How does a binder grip a surface that is part greasy and part charged? This site on 3,4-dihydroxy-2-butanone 4-phosphate synthase, from Dikarya, is made of helices and adjoining loops where nonpolar side chains lie among lysines, acidic residues and backbone groups. Covering those polar groups displaces their water, so a binder generally has to offer them new partners.

The target sequence is: MTSESQVFLPIPDAIKHFSQNKFIIVMDDESRENEGDLIAAAENMRTEDMAFLVRYSSGYICAPMTNDYADRLDLPLMRNNLKCASYDDERHGTAYTITVDVANGTTTGISAHDRALTCRELANPASGPKDFLKPGHICPLRAADGGVMTRRGHTEASVDFCKLAGLKPVAAIGELVKDNDGSMMRLNDCVEFGKKHNIPLVNMQELVSFLKDENITL

The starting binder, a nanobody of 121 residues, is: EVQLVESGGGLVQPGGSLRLSCAASGSTDGIFITAWYRQAPGKGRELVAGILGRSVKRYADSVKGRFTISRDNAKNTLYLQMNSLRPEDTAVYYCAFSDKISFKVEAIDYWGQGTLVTVSS

Modelled complex:
């Protein structure tokens, strides 16, 4: 029967698109409810980019990054402080760190301006722990070393795209929600959204296949 | 648009070292792949080492641990440090640049003229 494979932009084309500081939508494997994340690189994040991300996502904005970036900024995992065994049973464990705001140039830290500035400073390789207030309104995420080849998640995919695009290995992401009721967008919703806003969809399995086919290690 | 000039080839004994250089001139805007390929007599052109984007590196299995690719962005120069050379490394080495995101030979846009490396006792 008919395949829907043409929905997704080929990985090389998606990397070129992303390198121009444009959004992509990454769809996970079917085993993860076929959810879509709106993803942009953090290093050149404009206020209007953050406003778009906040408008169309859950509003819980995360900044995936490599462990060496998180270590330099002294960003421990949030769940390292959990004492309950039931919290430790999360098998899909997104590696949330403590939240941050950039220390200077913001007011409350939550506006599109302030969160964009926080994302840009997280991507600044010259930044250090003293450049941030903890807690804040952006949630850094620690990407597994080895990227999607190690852990097949949106955290890893977004950092991998940054690296492949020649950008700093820090992204800004949010899960897409339907504008009318706030429910999570599924594949068909993401396809329509992408067409409306000229944002390409990317398949996570195709990213894995591309890395294997090109024999690229991240 | 982009012109590539290799240097540093020559004759070396097994176990020796060479450093290849590739000077790029012209506009490198939009280049995603910078790499070294090689071609032994009677064989096809094969990837030796490459850089995708800023820092993503790939090496052929036969050269891992012996060869190191690097790039000096200020000088627009690509390097290949070749250590512990073996007779099977004998080939013409080509510098390659591309705006396509693939290490496959057919995807390469710009080639240098090549520099001969001979590893012989």
């Amino acid at each position: 029967m008919t395949s829907e494979s043409q929905v997704f932009l080929p990985i090389p084309d998606a990397i070129k698109h992303f390198s121009q500081n444009k959004f992509i939508i990454v769809m996970d494997d079917e085993s993860r409810e076929n959810e879509g994340d709106l993803i942009a690189a953090a290093e050149n994040m404009r206020t209007e980019d953050m406003a778009f991300l906040v408008r169309y996502s859950s509003g819980y904005i995360c900044a995936p990054m490599t462990n060496d970036y998180a270590d330099r900024l002294d960003l421990p995992l949030m769940r390292n402080n959990l004492k309950c065994a039931s919290y430790d049973d999360e098998r899909h464990g997104t590696a949330y760190t403590i939240t941050v705001d950039v220390a200077n140039g913001t007011t409350t830290g939550i506006s599109a301006h302030d969160r964009a500035l926080t994302c840009r400073e997280l991507a600044n390789p010259a930044s250090g722990p003293k450049d941030f207030l903890k807690p804040g309104h952006i949630c850094p995420l620690r990407a597994a070393d080895g990227g999607v080849m190690t852990r097949r998640g949106h955290t890893e995919a977004s950092v991998d795209f940054c690296k492949l695009a020649g950008l700093k290995p820090v992204a800004a992401i949010g899960e897409l929600v339907k504008d009318n009721d706030g429910s999570m967008m599924r594949l068909n919703d993401c396809v329509e959204f992408g067409k409306k806003h000229n944002i390409p969809l990317v398949n996570m399995q195709e990213l894995v296949s591309f890395l294997k086919d090109e024999n690229i290690t991240l | 648009e982009v012109q590539l000039v290799e240097s540093g080839g020559g004759l070396v004994q097994p176990g020796g070292s060479l450093r290849l250089s590739c000077a790029a001139s012209g506009s490198t805007d939009g280049i995603f792949i910078t790499a070294w390929y090689r071609q032994a007599p009677g064989k096809g052109r094969e990837l030796v080492a490459g850089i995708l984007g800023r820092s993503v590196k790939r090496y052929a299995d036969s050269v891992k641990g012996r060869f190191t690719i690097s790039r000096d962005n200020a000088k627009n120069t690509l390097y290949l440090q070749m250590n512990s050379l073996r007779p099977e490394d004998t080939a013409v080495y080509y510098c390659a640049f591309s705006d396509k995101i693939s290490f496959k030979v057919e995807a390469i846009d710009y080639w240098g003229q090549g520099t001969l490396v001979t590893v012989s006792s």

All structures here are modelled, and every verdict on binding is a prediction drawn from them, not a measurement. Residues are numbered sequentially along each chain, not by an antibody scheme.

At the start, the binder's CDR1 loop rests on target K16 and S19, CDR2 lies around target L164 and reaches the chain's end, and CDR3 spans target P12 to K16 and D213 to I216. Each trial makes a substitution in the best design so far, called the reference.

## Trial 1: I101V

What verdict would you give I101V, in CDR3? Favourable: predicted binding goes up, and this design becomes the reference. Valine keeps isoleucine's packing against target P12, I15 and K16 with one less carbon, while binder F32 gains contact with target I15. The smaller side chain may let the loops settle more comfortably on the helix.

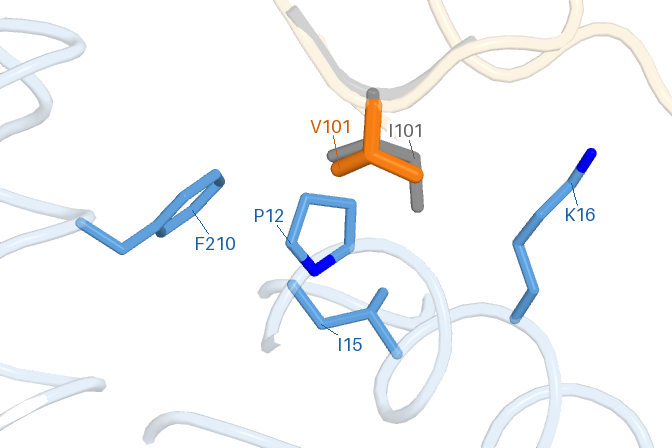
I101V is shown with the old side chain in gray, the new one in orange, and target P12, I15, K16 and F210 in blue. In every panel, a dashed line is a polar contact in that particular model; the discussion ignores those that don't recur across predictions.

## Trial 2: G53N

Does G53N, in CDR2, improve, impair or maintain binding? It is predicted to improve it, and N53 joins V101 in the reference. Glycine only grazes the target, whereas asparagine lies against target L164, A165 and G166 and hydrogen-bonds to the L164 backbone. Binder S55 also gains a hydrogen bond to the target K163 backbone, so satisfying backbone groups at this helix end plausibly explains the gain.

Meanwhile, binder R54 leaves target G166 and the like charge of K168, and binder F32 loses its contact with target I15.

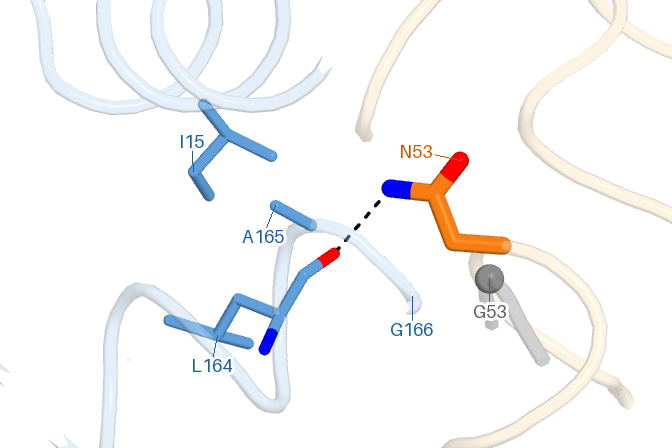
G53N is shown beside target I15, L164, A165 and G166.

## Trial 3: V105E

Would ordering V105E give you a better binder than you have now? No, the prediction is an equivalent one, so V105 stays. Neither residue makes lasting contact with the target from this CDR3 position, which leaves the added charge with no evident partner.

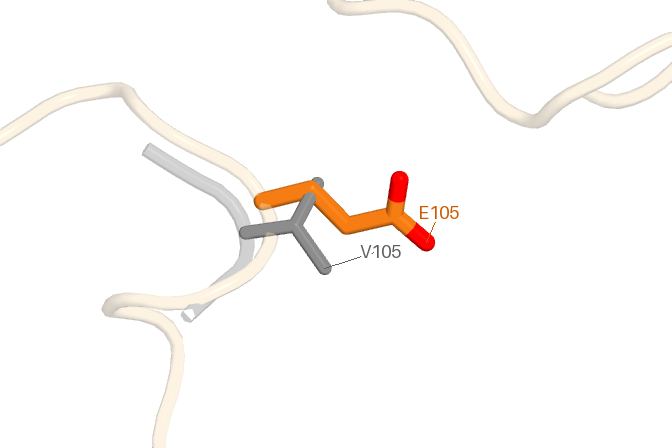
V105E is shown with no target residue near enough to draw.

## Trial 4: R54G

How would you judge R54G, in CDR2? Neutral: predicted binding is flat, and the reference is unchanged. In the reference, the arginine has no steady hold on the target, and glycine has none either. Even a long, charged side chain can apparently be spared when it is not engaged.

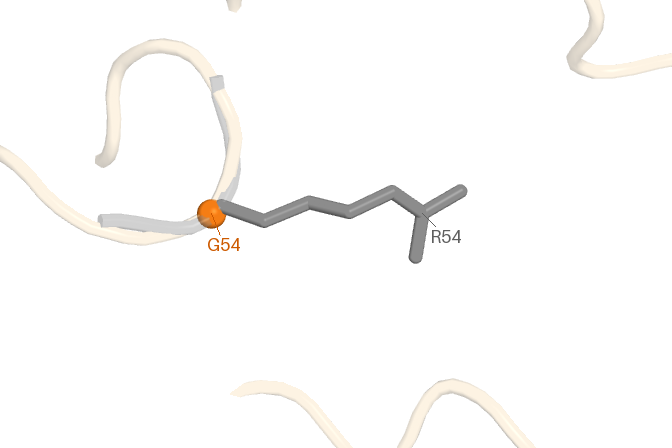
R54G is shown without target residues, as none lies close enough.

## Trial 5: N53I

Would you expect N53I to improve, impair or maintain binding? It impairs modelled binding, so N53 is kept. Isoleucine touches target A165 but gives up the packing on L164 and G166 and the hydrogen bond to the L164 backbone. The bond from binder S55 to target K163 goes too. Since the two side chains are broadly similar in size, the polar amide seems to be what suits this spot.

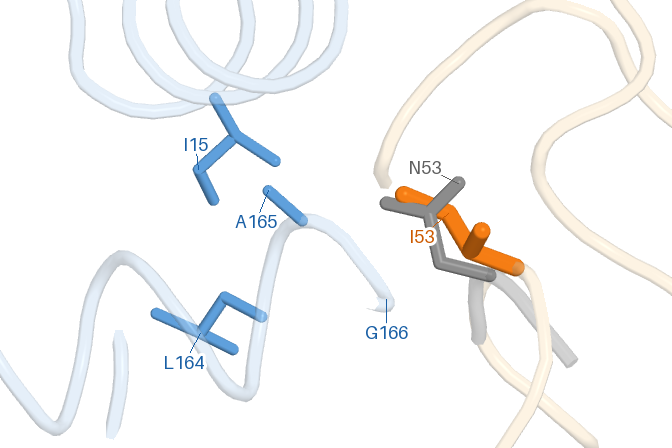
N53I is shown with target I15, L164, A165 and G166.

## Trial 6: F32M

Would F32M, in CDR1, get you a better binder? No, an equivalent one is predicted, and F32 remains. Methionine leans on target K16 as phenylalanine does, suggesting that the ring is not essential there. Elsewhere, binder V101 picks up target F210 while binder N53 loses target G166.

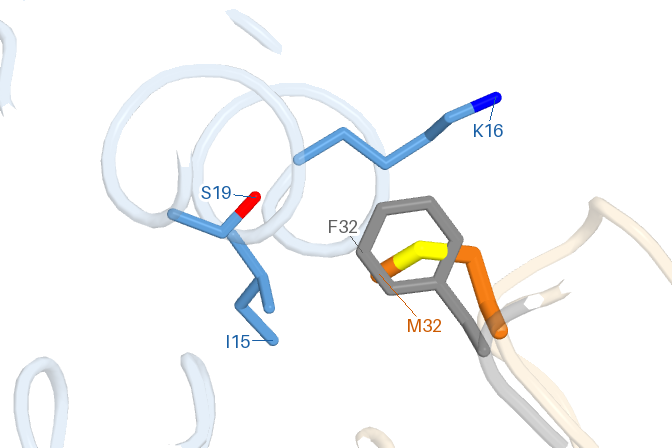
F32M appears next to target I15, K16 and S19.

## Trial 7: S102R

What is your verdict on S102R, in CDR3? Strongly unfavourable: predicted binding falls a long way, and S102 stays. Serine hydrogen-bonds to target E214. Arginine instead forms a salt bridge with it and presses against target P12, F210 and E214, but binder K104 loses its salt bridge to target D213. Attractive as the new contacts look, the bulk probably disturbs how the loop sits.

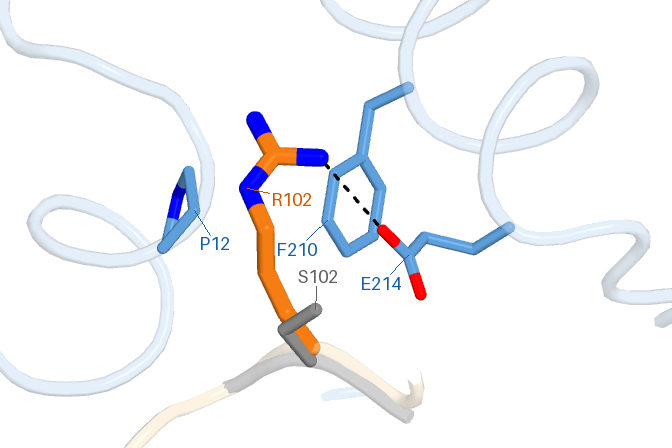
S102R is shown among target P12, F210 and E214.

## Trial 8: V101L

Is V101L likely to help binding, hurt it or leave it alone? It is predicted to hurt, so valine is retained. Both residues contact target P12, I15 and K16, so the contacts alone do not explain the result. With valine also ahead of isoleucine, a reasonable inference is that this patch suits a compact side chain.

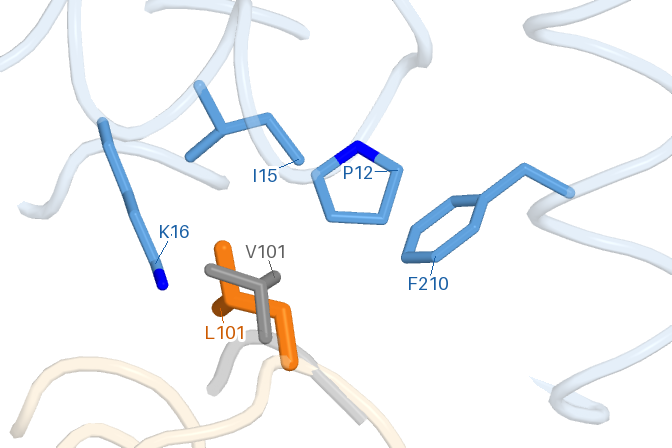
V101L is shown against target P12, I15, K16 and F210.

## Trial 9: S102I

Would you get a better binder by ordering S102I? No, the prediction is a far worse one, and the reference stands. Isoleucine touches target P12 and E214 but cannot replace serine's hydrogen bond to E214. Its neighbours suffer too: binder F103 comes off target I216, and binder K104 loses target D213.

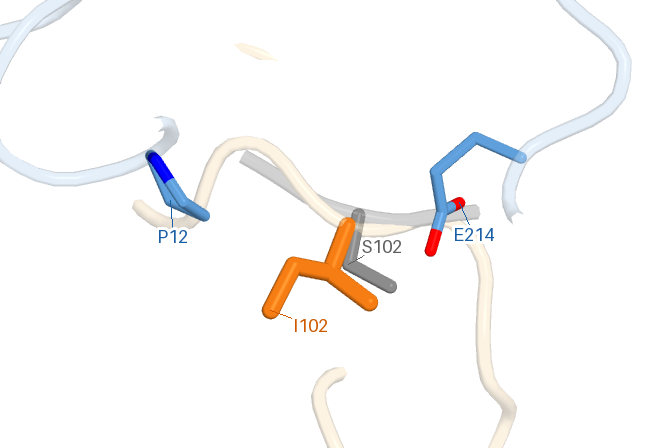
S102I appears with target P12 and E214.

## Trial 10: L52I

How would you rate L52I, in CDR2? Unfavourable: computed binding goes down, and L52 is kept. Isoleucine preserves leucine's contact with target L164 and adds target I216, while binder R58 gains a hydrogen bond to the target N215 backbone. These contacts do not account for the decline, a reminder that touching more of the target need not help.

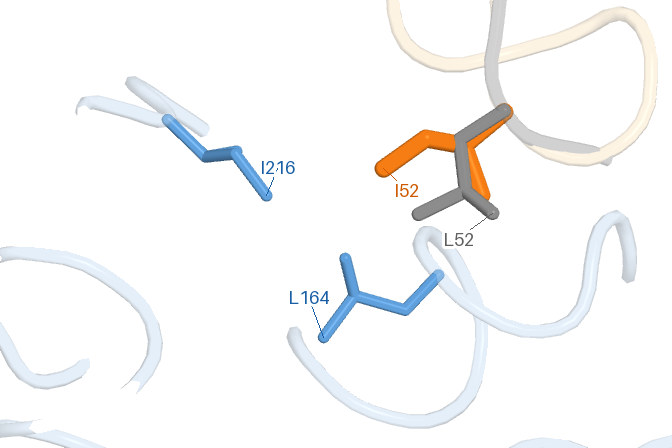
L52I is shown near target L164 and I216.

## Trial 11: K100Q

Does K100Q, in CDR3, strengthen, weaken or maintain binding? It is expected to maintain it, and the reference keeps K100. Lysine and glutamine both merely brush target K16, so removing the positive charge probably relieves little repulsion.

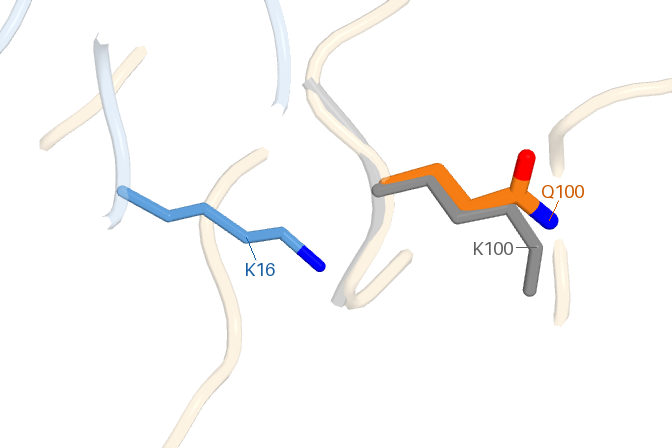
K100Q is shown beside target K16.

## Trial 12: S102Y

Would S102Y give you a better binder than the reference? No, a much worse one is predicted, and it is set aside. The tyrosine design cannot be placed reliably on the target, so its contacts are unknown. A large ring may simply not fit where serine bonds to target E214.

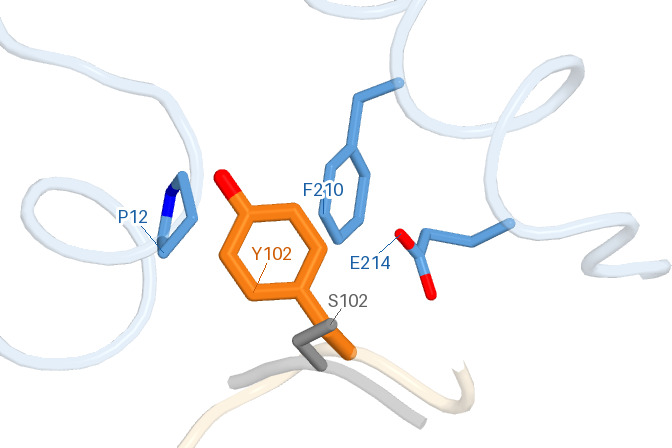
S102Y is drawn with target P12, F210 and E214.

## Trial 13: K104N

What verdict does K104N, in CDR3, deserve? Unfavourable: predicted binding drops, so K104 stays. Lysine forms salt bridges with target D213 and E214, whereas the shorter, neutral asparagine only skims E214. Binder N53 also loses contact with target G166, but the missing charge pairing is the likelier cause.

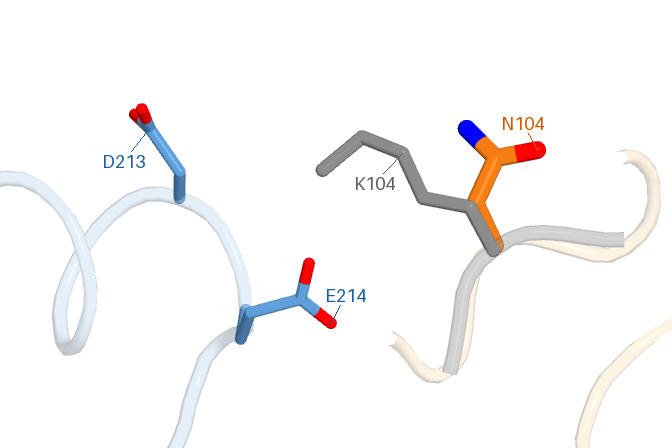
K104N is shown with target D213 and E214.

## Trial 14: F103H

Would you estimate that F103H, in CDR3, improves, impairs or maintains binding? It greatly impairs predicted binding, and F103 remains. Histidine keeps the hydrogen bond from its backbone to target E214 but loses phenylalanine's packing on target I216. Binder V101 also loses target I15, and binder K104 its bridge to target D213. A smaller, more polar ring seems a poor partner for the nonpolar I216.

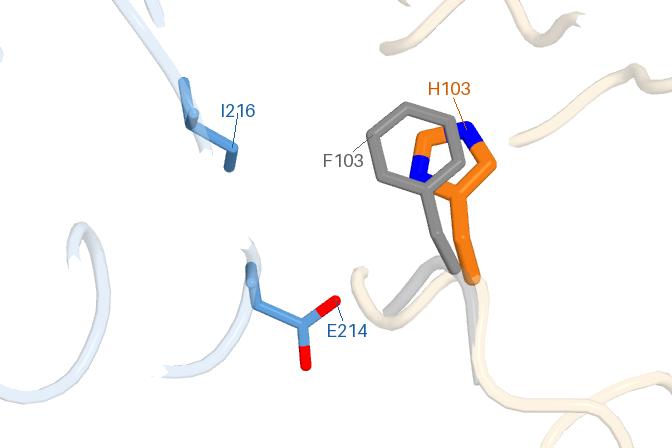
F103H appears beside target E214 and I216.

## Trial 15: S102N

Would ordering S102N leave you with a better binder? No, the modelled binder is far worse, and serine is retained. Although polar, asparagine hardly meets target E214 and does not reproduce serine's hydrogen bond. Binder F103 loses target I216, and binder K104 loses target D213. Even modest extra size appears to be too much here.

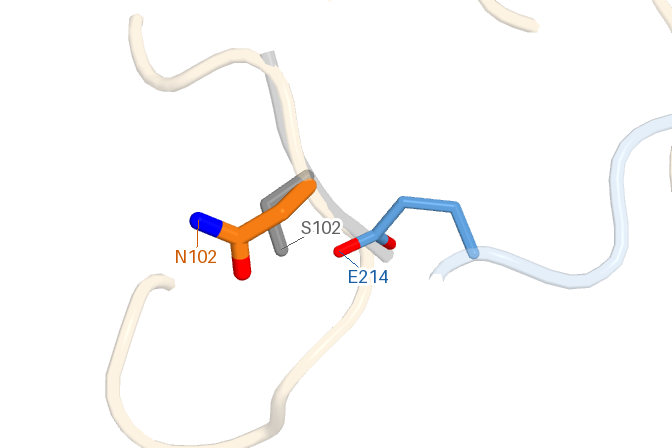
S102N is shown next to target E214.

## Trial 16: F103W

How would you call F103W? Strongly unfavourable: predicted binding drops steeply, and the reference holds. Tryptophan keeps the backbone hydrogen bond to target E214, adds a bond to that residue's own backbone and rests against it, yet it leaves target I216. Binder S55 loses its bond to target K163, and binder K104 its bridge to target D213. As with histidine, the result suggests that phenylalanine's particular fit matters more than being aromatic.

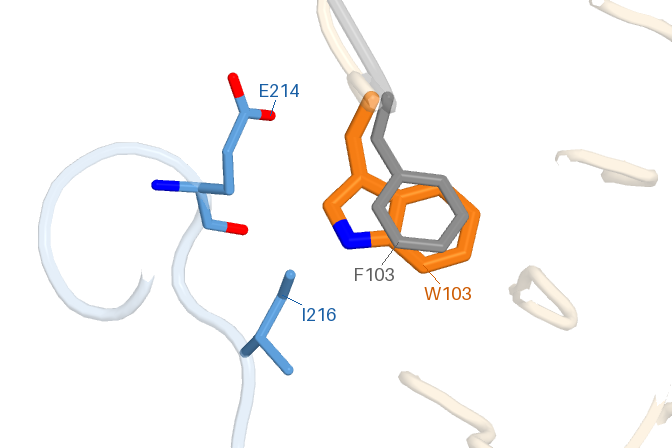
F103W is drawn with target E214 and I216.

## Trial 17: K104A

Will K104A improve, impair or maintain binding? It is predicted to impair it severely, so lysine stays. Alanine loses the salt bridges to target D213 and E214 and makes no lasting contact in their place. Together with asparagine, it suggests that this position needs reach and positive charge.

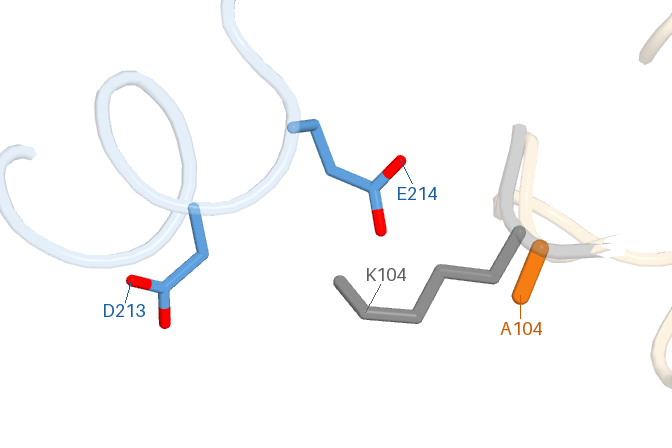
K104A appears alongside target D213 and E214.

## The resulting design

The best design carries I101V and G53N. It is predicted to bind far better than the start, with a confidently modelled interface.

Its sequence is: EVQLVESGGGLVQPGGSLRLSCAASGSTDGIFITAWYRQAPGKGRELVAGILNRSVKRYADSVKGRFTISRDNAKNTLYLQMNSLRPEDTAVYYCAFSDKVSFKVEAIDYWGQGTLVTVSS

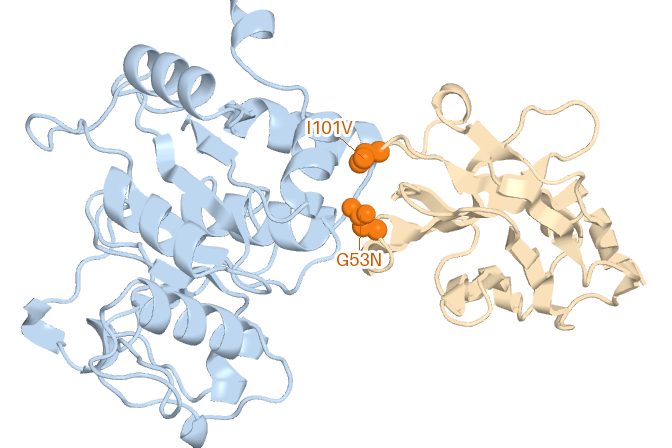
The whole complex is shown with the target in pale blue, the binder in pale orange, and the side chains changed by I101V and G53N as orange spheres.

So what does this target want from a binder? In CDR3, the predictions favour a compact valine at binder position 101 against target P12, I15 and K16, and a small serine at 102 to hydrogen-bond with target E214. They also favour phenylalanine at 103 against target I216, and lysine at 104 to pair with target D213 and E214.

In CDR2, they favour leucine at 52 against target L164 and asparagine at 53, which, along with binder S55, offers hydrogen bonds to the target backbone at L164 and K163. Binder positions 32, 54, 100 and 105 each tolerate the one substitution tried, without predicted gain.

The predictions argue against enlarging binder S102, exchanging F103 for histidine or tryptophan, making 104 short and neutral, lengthening V101, or putting isoleucine at 52 or 53. They favour keeping the close fit of binder residues 101 to 104 over adding contacts at its expense.